Nanobody mutations against a Geobacteraceae PilZ domain protein

The target is a PilZ domain-containing protein from Geobacteraceae: MHGKKRSDQRFTLLSKGRMDINGAHYNCLVDNISTIGALIEVTASEQKHISVGETGILNTVLLSPVKFLCKVVRINLNQVGLQFVGN

The starting nanobody, numbered sequentially along its chain, is: EVQLLESGGGLVQPGGSLRLSCAASGRTSSDLVMGWFRQAPGKGREFVATIIESFRRTYYGDSVKGRFTISRDNSKNTAYLQMNSLRAEDTAVYYCAADDWKPRPILRPSGYDYWGQGTQVTVSS

Predicted complex (target, then binder):
């Protein structure tokens, strides 16, 4: 079912991304994105270096290249939940 | 900085098979995303397949899913496209493409910086 939520509706996205945290660069796949956050995947080796509470910049593409300042709010296996800051 | 060289194209009958190879050289890495696009006369480049080895992911265009298989040999920096059950509509120039993991779409030509010269595949009775 689509459109059940307001400002937090998520779009499936088939894009590569990069998460920049404290000078480190993490290749990621962006699974979905909304106005308030994103769900990304990282490799298992990269996941070990990412902690809940860290802030960083998600670089990806929607219609054009975009950057999001974000905070890591959850980690489950290789999935990392991001909340966009200043939304 | 990355050079791509395709091989394996040719003439084949409908229902036949071909295997394309794409050897990458120059500044390569295990993070290099490799894929295939094709272009029939008078048309734009159509997505065929991409492999992202570091995430153990493969992607296929709807028209080839179930018939084509992409793989990669990292020790040789070479991607392969196994094409089975070939049809006349598969006739095209097949281009190898690669990207140095930039934040770009996976299924579109704009997501890839590096391109081979192309190899012709012709499916004809």
């Amino acid at each position: 079912m689509h459109g059940k939520k307001r400002s937090d509706q998520r779009f499936t996205l088939l894009s590569k991304g990069r998460m920049d945290i404290n000078g480190a660069h993490y290749n990621c796949l962006v699974d979905n994105i909304s106005t308030i956050g994103a769900l990304i995947e990282v490799t298992a080796s990269e996941q070990k270096h990412i902690s809940v509470g860290e802030t960083g910049i998600l670089n990806t593409v929607l219609l054009s290249p975009v950057k999001f300042l974000c905070k890591v709010v959850r980690i489950n296996l290789n999935q990392v939940g991001l909340q966009f800051v200043g939304n | 900085e990355v050079q791509l060289l395709e091989s394996g194209g040719g003439l084949v009958q409908p229902g036949g098979s071909l295997r394309l190879s794409c050897a990458a050289s120059g500044r390569t890495s295990s993070d290099l995303v490799m894929g295939w696009f094709r272009q029939a006369p008078g048309k734009g480049r159509e997505f065929v397949a991409t492999i992202i080895e570091s995430f153990r992911r493969t992607y296929y265009g709807d028209s080839v899913k179930g018939r084509f298989t992409i793989s990669r040999d990292n020790s040789k920096n070479t991607a392969y496209l196994q094409m089975n059950s070939l049809r006349a509509e598969d006739t095209a120039v097949y281009y190898c493409a690669a990207d140095d993991w930039k934040p770009r779409p996976i299924l579109r030509p704009s997501g890839y910086d590096y391109w081979g010269q192309g190899t012709q595949v012709t499916v004809s009775s």

All structures and binding changes here are a model's predictions, not measurements.

Design 1. Q: In the nanobody's CDR3, Pro105 rests against target Val61. What happens on mutating Pro105 to Ala? A: Predicted binding is unchanged, and the starting design remains the incumbent. Alanine only grazes target Leu14, Ser15 and Lys16, while binder Val33 gains contact with Lys16. The proline ring seems dispensable.

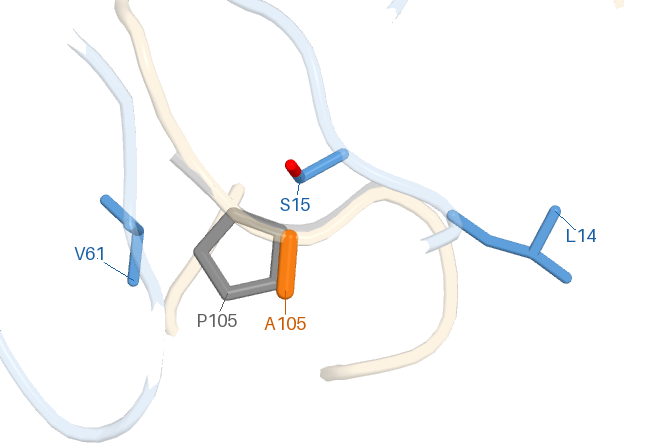
Pro105 to Ala near target Leu14, Ser15 and Val61, with the old side chain gray, the new one orange and target residues blue. Each close-up shows one of several predicted models, with close polar atoms joined by dashes; the text counts only contacts that most of the models share.

Design 2. Q: CDR2 Tyr59 brushes target Leu14 and Leu29. CDR3 Trp101 covers target Lys16 and Asn27 through Leu29, hydrogen bonding to Asn27 and the Gly17 backbone. What follows from Tyr59 to Ile with Trp101 to Gln? A: Predicted affinity holds level, so the incumbent stays. Glutamine makes little contact, but Ile59 meets target Leu14 and binder Ile52 meets target Leu29, which may compensate.

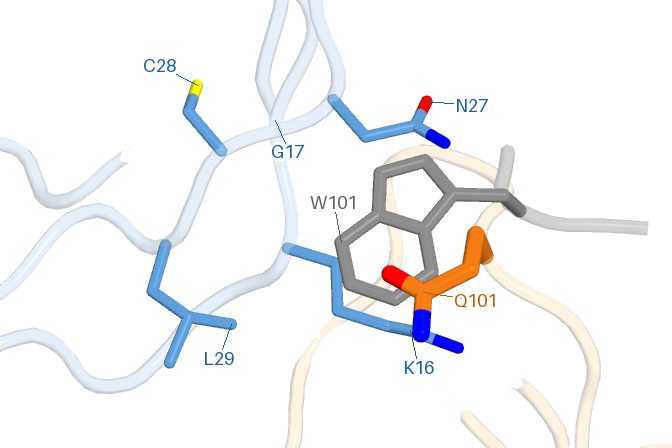
Trp101 to Gln, with target Lys16, Gly17 and Asn27 through Leu29.

Design 3. Q: CDR2 Phe55 lies across target Cys28, Leu29, Glu41, Val42 and Thr43, and Trp101 covers the neighboring patch. How does Phe55 to Asp with Trp101 to His fare? A: The pair is strongly disfavored by the calculation and is dropped. No reliable complex emerges. Aspartate on a partly hydrophobic surface beside Glu41 is a plausible cause, though histidine may contribute.

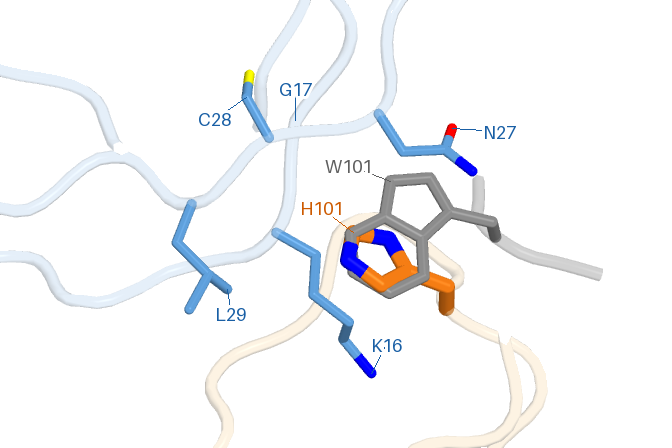
Trp101 to His, with target Lys16, Gly17 and Asn27 through Leu29.

Design 4. Q: In CDR3, Arg104 hydrogen bonds through its backbone to target Lys16, and Leu107 touches target Leu14. What about Arg104 to Tyr with Leu107 to Asn? A: Predicted affinity rises, making this the incumbent. Tyrosine keeps the backbone pairing with Lys16, bonds to target Ser15 and packs against target Val61; asparagine finds no lasting partner. A neutral ring may suit this strand surface better than a positive charge near Lys16, although the mutations are not tested separately.

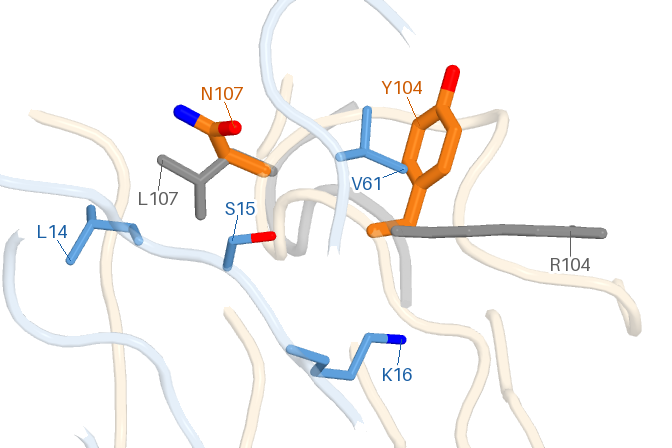
Arg104 to Tyr and Leu107 to Asn, with target Leu14, Ser15, Lys16 and Val61.

Design 5. Q: CDR2 Ser54 just reaches target Thr43. What does Ser54 to Lys do? A: Predicted binding is about the same, and the incumbent stands. Lysine lies along Thr43, hydrogen bonds to the target's Asn27 backbone and forms a salt bridge with its helical Glu46. The cost of desolvating and ordering a lysine may cancel these gains.

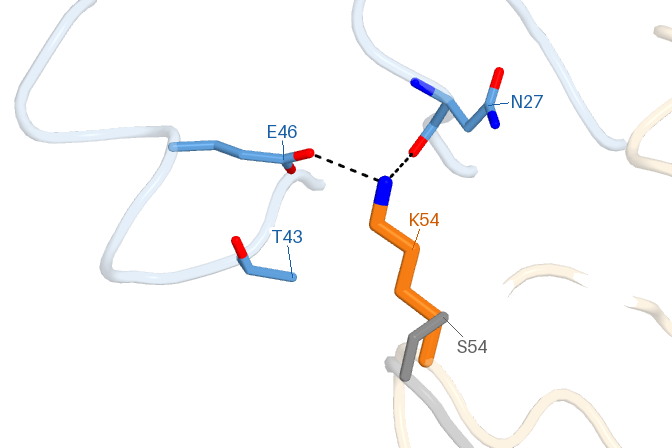
Ser54 to Lys, with target Asn27, Thr43 and Glu46.

Design 6. Q: Binder Trp101 still covers target Lys16 and Asn27 through Leu29, and Pro105 touches target Val61. How does Trp101 to Thr with Pro105 to Arg compare? A: Predicted affinity falls sharply, so neither is kept. Arginine bonds to the target backbone at Leu14 and Leu62, but threonine makes scant contact, and binder Asp99 loses its salt bridge to target Lys16. Since glutamine at 101 is tolerated in design 2, losing the tryptophan may not be the whole explanation.

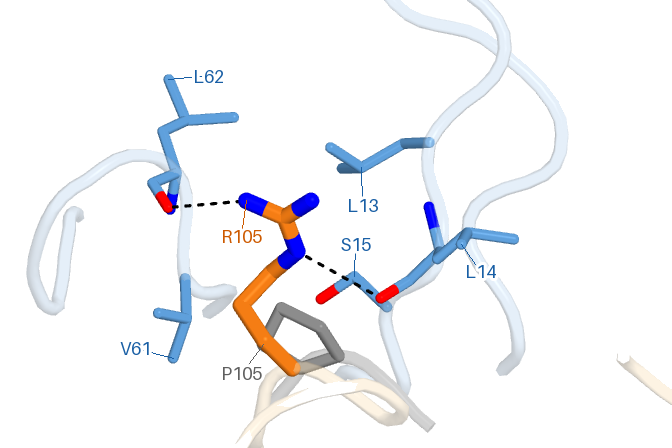
Pro105 to Arg, with target Leu13 through Ser15, Val61 and Leu62.

Design 7. Q: CDR3 Arg108 skims target Leu62. What comes of Arg108 to Glu? A: Predicted affinity hardly moves, and the incumbent is retained. Glutamate has no persistent target contact, suggesting that this position is peripheral enough to accept either charge.

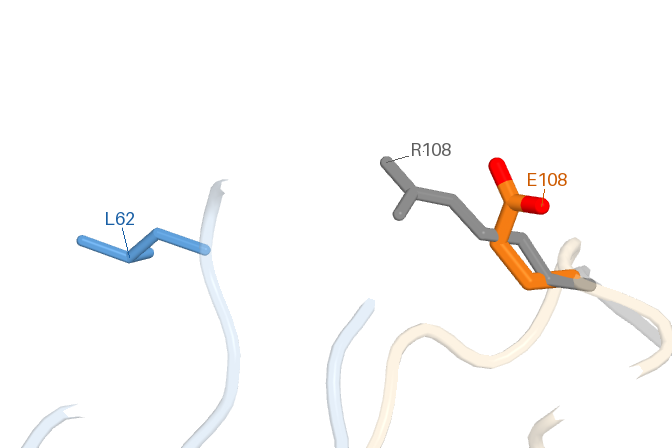
Arg108 to Glu, with target Leu62.

Design 8. Q: Binder Ser54 and Arg108 lightly touch target Thr43 and Leu62, respectively, while CDR3 Pro103 sits on target Gly17. What if Ser54 to Lys, Pro103 to Asp and Arg108 to Glu come together? A: Predicted binding is improved, and all three enter the incumbent. Lys54 again pairs with target Glu46, and Glu108 stays free. The Asp103 backbone bonds to target Lys16, and binder Tyr104 spreads onto Lys16 and Gly17. The other mutations are neutral singly, which points to Asp103 or the combination, perhaps through a loop that settles closer to the target strand.

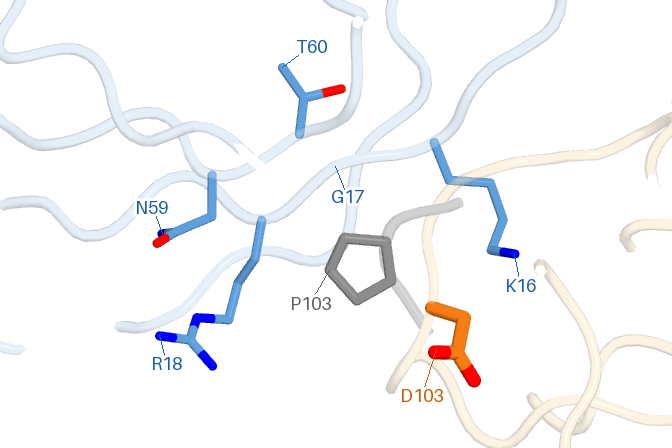
Pro103 to Asp, with target Lys16 through Arg18, Asn59 and Thr60.

Design 9. Q: CDR1 Val33 now touches target Lys16. How is Val33 to Arg received? A: This is expected to be a much weaker binder and is set aside. The model finds no dependable binding arrangement. A long, positive side chain probably crowds and repels the lysine.

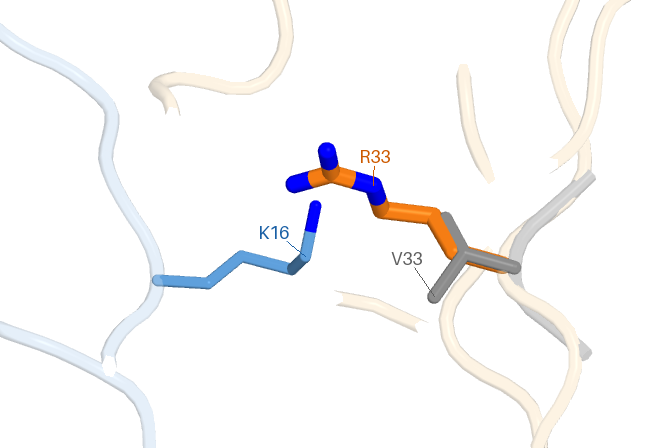
Val33 to Arg beside target Lys16, with the variant overlaid on the earlier design's pose.

Design 10. Q: In CDR3, Asp99 forms a salt bridge with target Lys16, Asn107 now contacts target Leu14, and Gly111 grazes Lys16. What results from Asp99 to Asn, Asn107 to Glu and Gly111 to Leu? A: Predicted affinity decreases greatly, leaving the incumbent in place. The complex cannot be placed with confidence. Neutralizing the partner of Lys16 and adding bulk nearby could both hurt, but the effects cannot be separated.

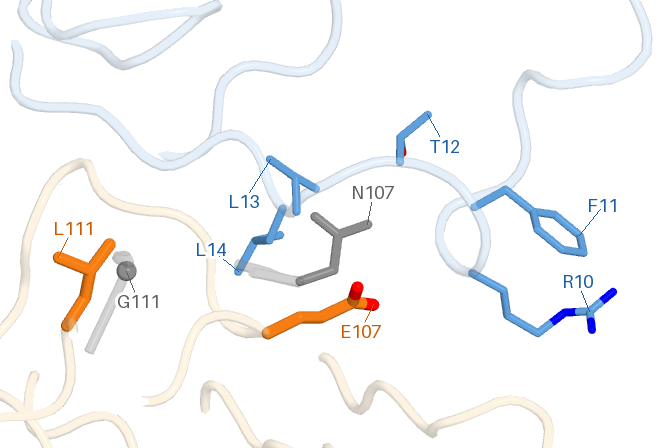
Asn107 to Glu and Gly111 to Leu, with target Arg10 through Leu14.

Design 11. Q: Binder Phe55 spans target Asn27 through Leu29, Glu41 and Val42. CDR2 Arg57 lies on Leu29 and forms a salt bridge with Glu41. What is the effect of Phe55 to Leu with Arg57 to Phe? A: Predicted binding is greatly reduced, and the pair is discarded. Leucine covers a smaller patch, while Phe57 touches target Leu14 and Leu29 but cannot pair with Glu41. Hydrophobic contact alone apparently does not replace the original ring and charge.

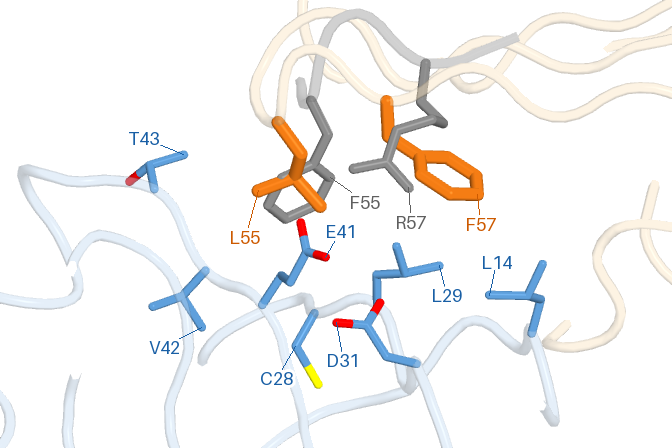
Phe55 to Leu and Arg57 to Phe, with target Leu14, Cys28, Leu29 and Glu41 through Thr43.

Design 12. Q: Binder Pro105 still rests on target Val61. What does Pro105 to Ala do in the present incumbent? A: Predicted affinity increases, and this design takes over. Alanine itself makes only glancing contacts, but neighboring Tyr104 now reaches target Arg18. Removing proline's constraint may let the tyrosine seat better. The same mutation is neutral in design 1, so its value depends on the surrounding sequence.

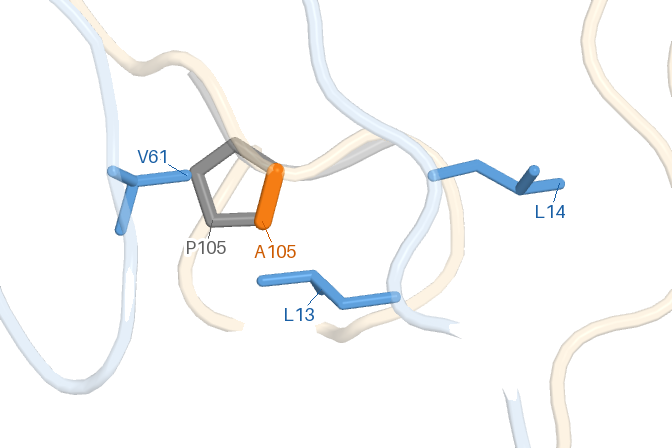
Pro105 to Ala, with target Leu13, Leu14 and Val61.

Design 13. Q: Binder Arg57 contacts target Leu29 and Glu41, and Tyr59 now leans on target Leu14. How do Arg57 to Tyr and Tyr59 to Val perform together? A: The calculation disfavors them, so the incumbent holds. Tyr57 keeps Leu29 without the salt bridge, and Val59 loses steady contact. Binder Ile106 and Asn107 also lose bonds to the target backbone at Leu14 and Thr12, respectively, suggesting that the disturbance spreads to CDR3.

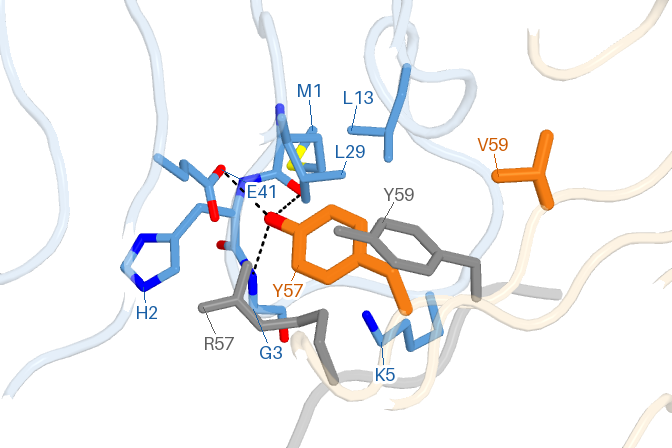
Arg57 to Tyr and Tyr59 to Val, with target residues including Leu13, Leu29 and Glu41.

Design 14. Q: With binder Arg57 lying on target Leu29 and paired with Glu41, what does Arg57 to Trp do alone? A: Predicted affinity falls, and arginine stays. Tryptophan retains Leu29, but the salt bridge and the same CDR3 bonds disappear. Every aromatic tried here belongs to a disfavored design, consistent with a need for positive charge opposite Glu41.

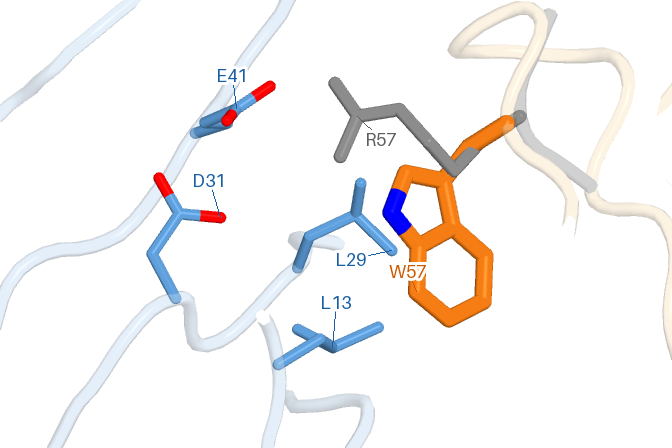
Arg57 to Trp, with target Leu13, Leu29, Asp31 and Glu41.

Design 15. Q: Binder Tyr59 touches target Leu14, and Asp99 pairs with target Lys16. CDR3 Ile106 lines Leu14 through Lys16, bonding backbone to backbone with Leu14. What follows from Tyr59 to Phe, Asp99 to Phe and Ile106 to Leu? A: A far weaker binder is expected, and nothing carries forward. No trustworthy pose is found. Replacing aspartate with a bulky nonpolar ring is the most drastic change and a likely cause, though it is not isolated.

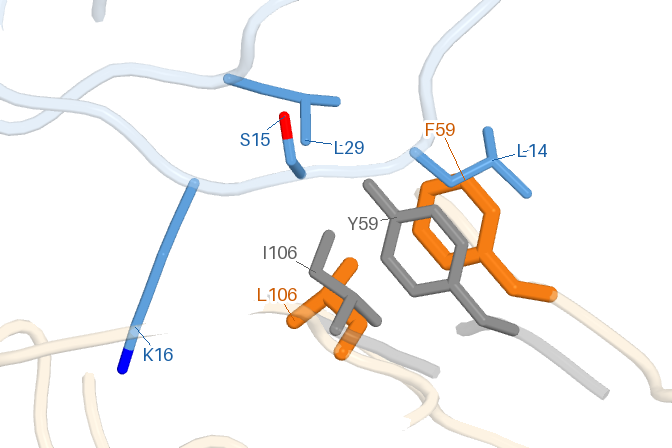
Ile106 to Leu and Tyr59 to Phe, with target Leu14 through Lys16 and Leu29.

Design 16. Q: Binder Tyr104 covers target Lys16 through Arg18 and Asn59 through Val61, and pairs with the Lys16 backbone. What about Tyr104 to Gln? A: Predicted binding is steeply reduced, so tyrosine remains. Glutamine preserves the backbone bond but gives up Gly17, Arg18 and Asn59, and binder Asn107 loses contacts with the target's Thr12 to Leu14 loop. The broad ring seems to matter for spanning both strands.

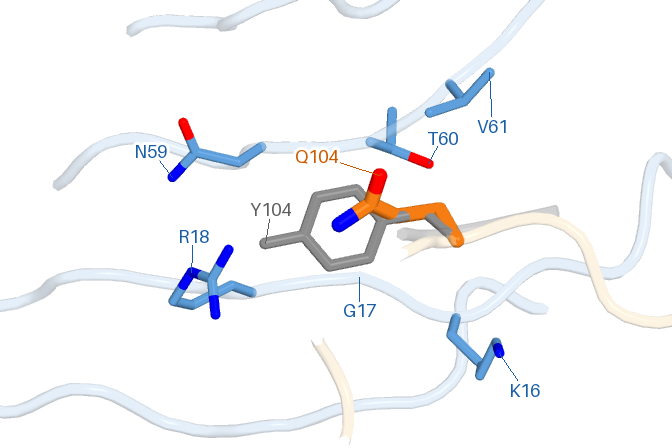
Tyr104 to Gln, with target Lys16 through Arg18 and Asn59 through Val61.

Design 17. Q: Binder Tyr104 spans those same strands, Asn107 bonds to the target backbone at Thr12 and Leu14, and Gly111 skims target Lys16. How does the set of Tyr104 to Glu, Asn107 to Met and Gly111 to Tyr fare? A: It is heavily disfavored by the calculation, and the incumbent stays. Glutamate covers the same reduced patch as glutamine, and neither Met107 nor Tyr111 holds a target contact. Losing the ring at 104 could suffice, with the lost asparagine bonds perhaps adding to the cost.

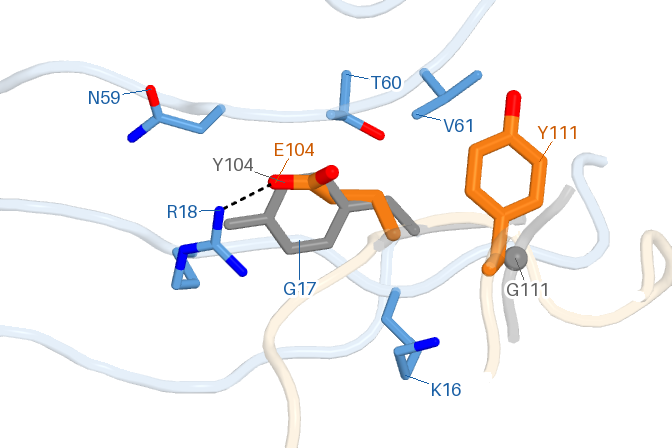
Tyr104 to Glu and Gly111 to Tyr, with target Lys16 through Arg18 and Asn59 through Val61.

Design 12 is the best overall, with a confidently modelled interface and much higher predicted affinity than the start. It carries Ser54 to Lys, Pro103 to Asp, Arg104 to Tyr, Pro105 to Ala, Leu107 to Asn and Arg108 to Glu.

Its sequence is: EVQLLESGGGLVQPGGSLRLSCAASGRTSSDLVMGWFRQAPGKGREFVATIIEKFRRTYYGDSVKGRFTISRDNSKNTAYLQMNSLRAEDTAVYYCAADDWKDYAINEPSGYDYWGQGTQVTVSS

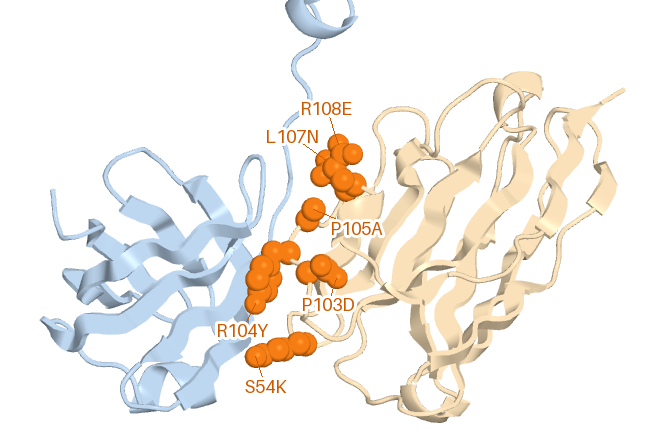
The whole final complex, with the target pale blue, the binder pale orange and side chains that differ from the start as orange spheres.

The predictions favor a CDR3 that follows the target backbone from Thr12 to Lys16, using Ile106 and Asn107, and lays an aromatic ring at 104 across the strands bearing Gly17 and Val61. With that tyrosine and Asp103 present, alanine beats proline at 105. Target Lys16 appears to want an acidic partner at binder position 99, though that residue is never varied alone.

In CDR2, the predictions favor arginine at 57 opposite target Glu41 and, less certainly, phenylalanine at 55 over target Cys28 and Leu29. Lysine at 54 fits target Glu46 but brings no predicted gain alone. Position 108 accepts either charge, and Trp101 is replaceable in at least one setting. The changes to avoid are a bulky positive residue at 33 beside target Lys16, an aromatic in place of Arg57, and a smaller polar side chain in place of Tyr104.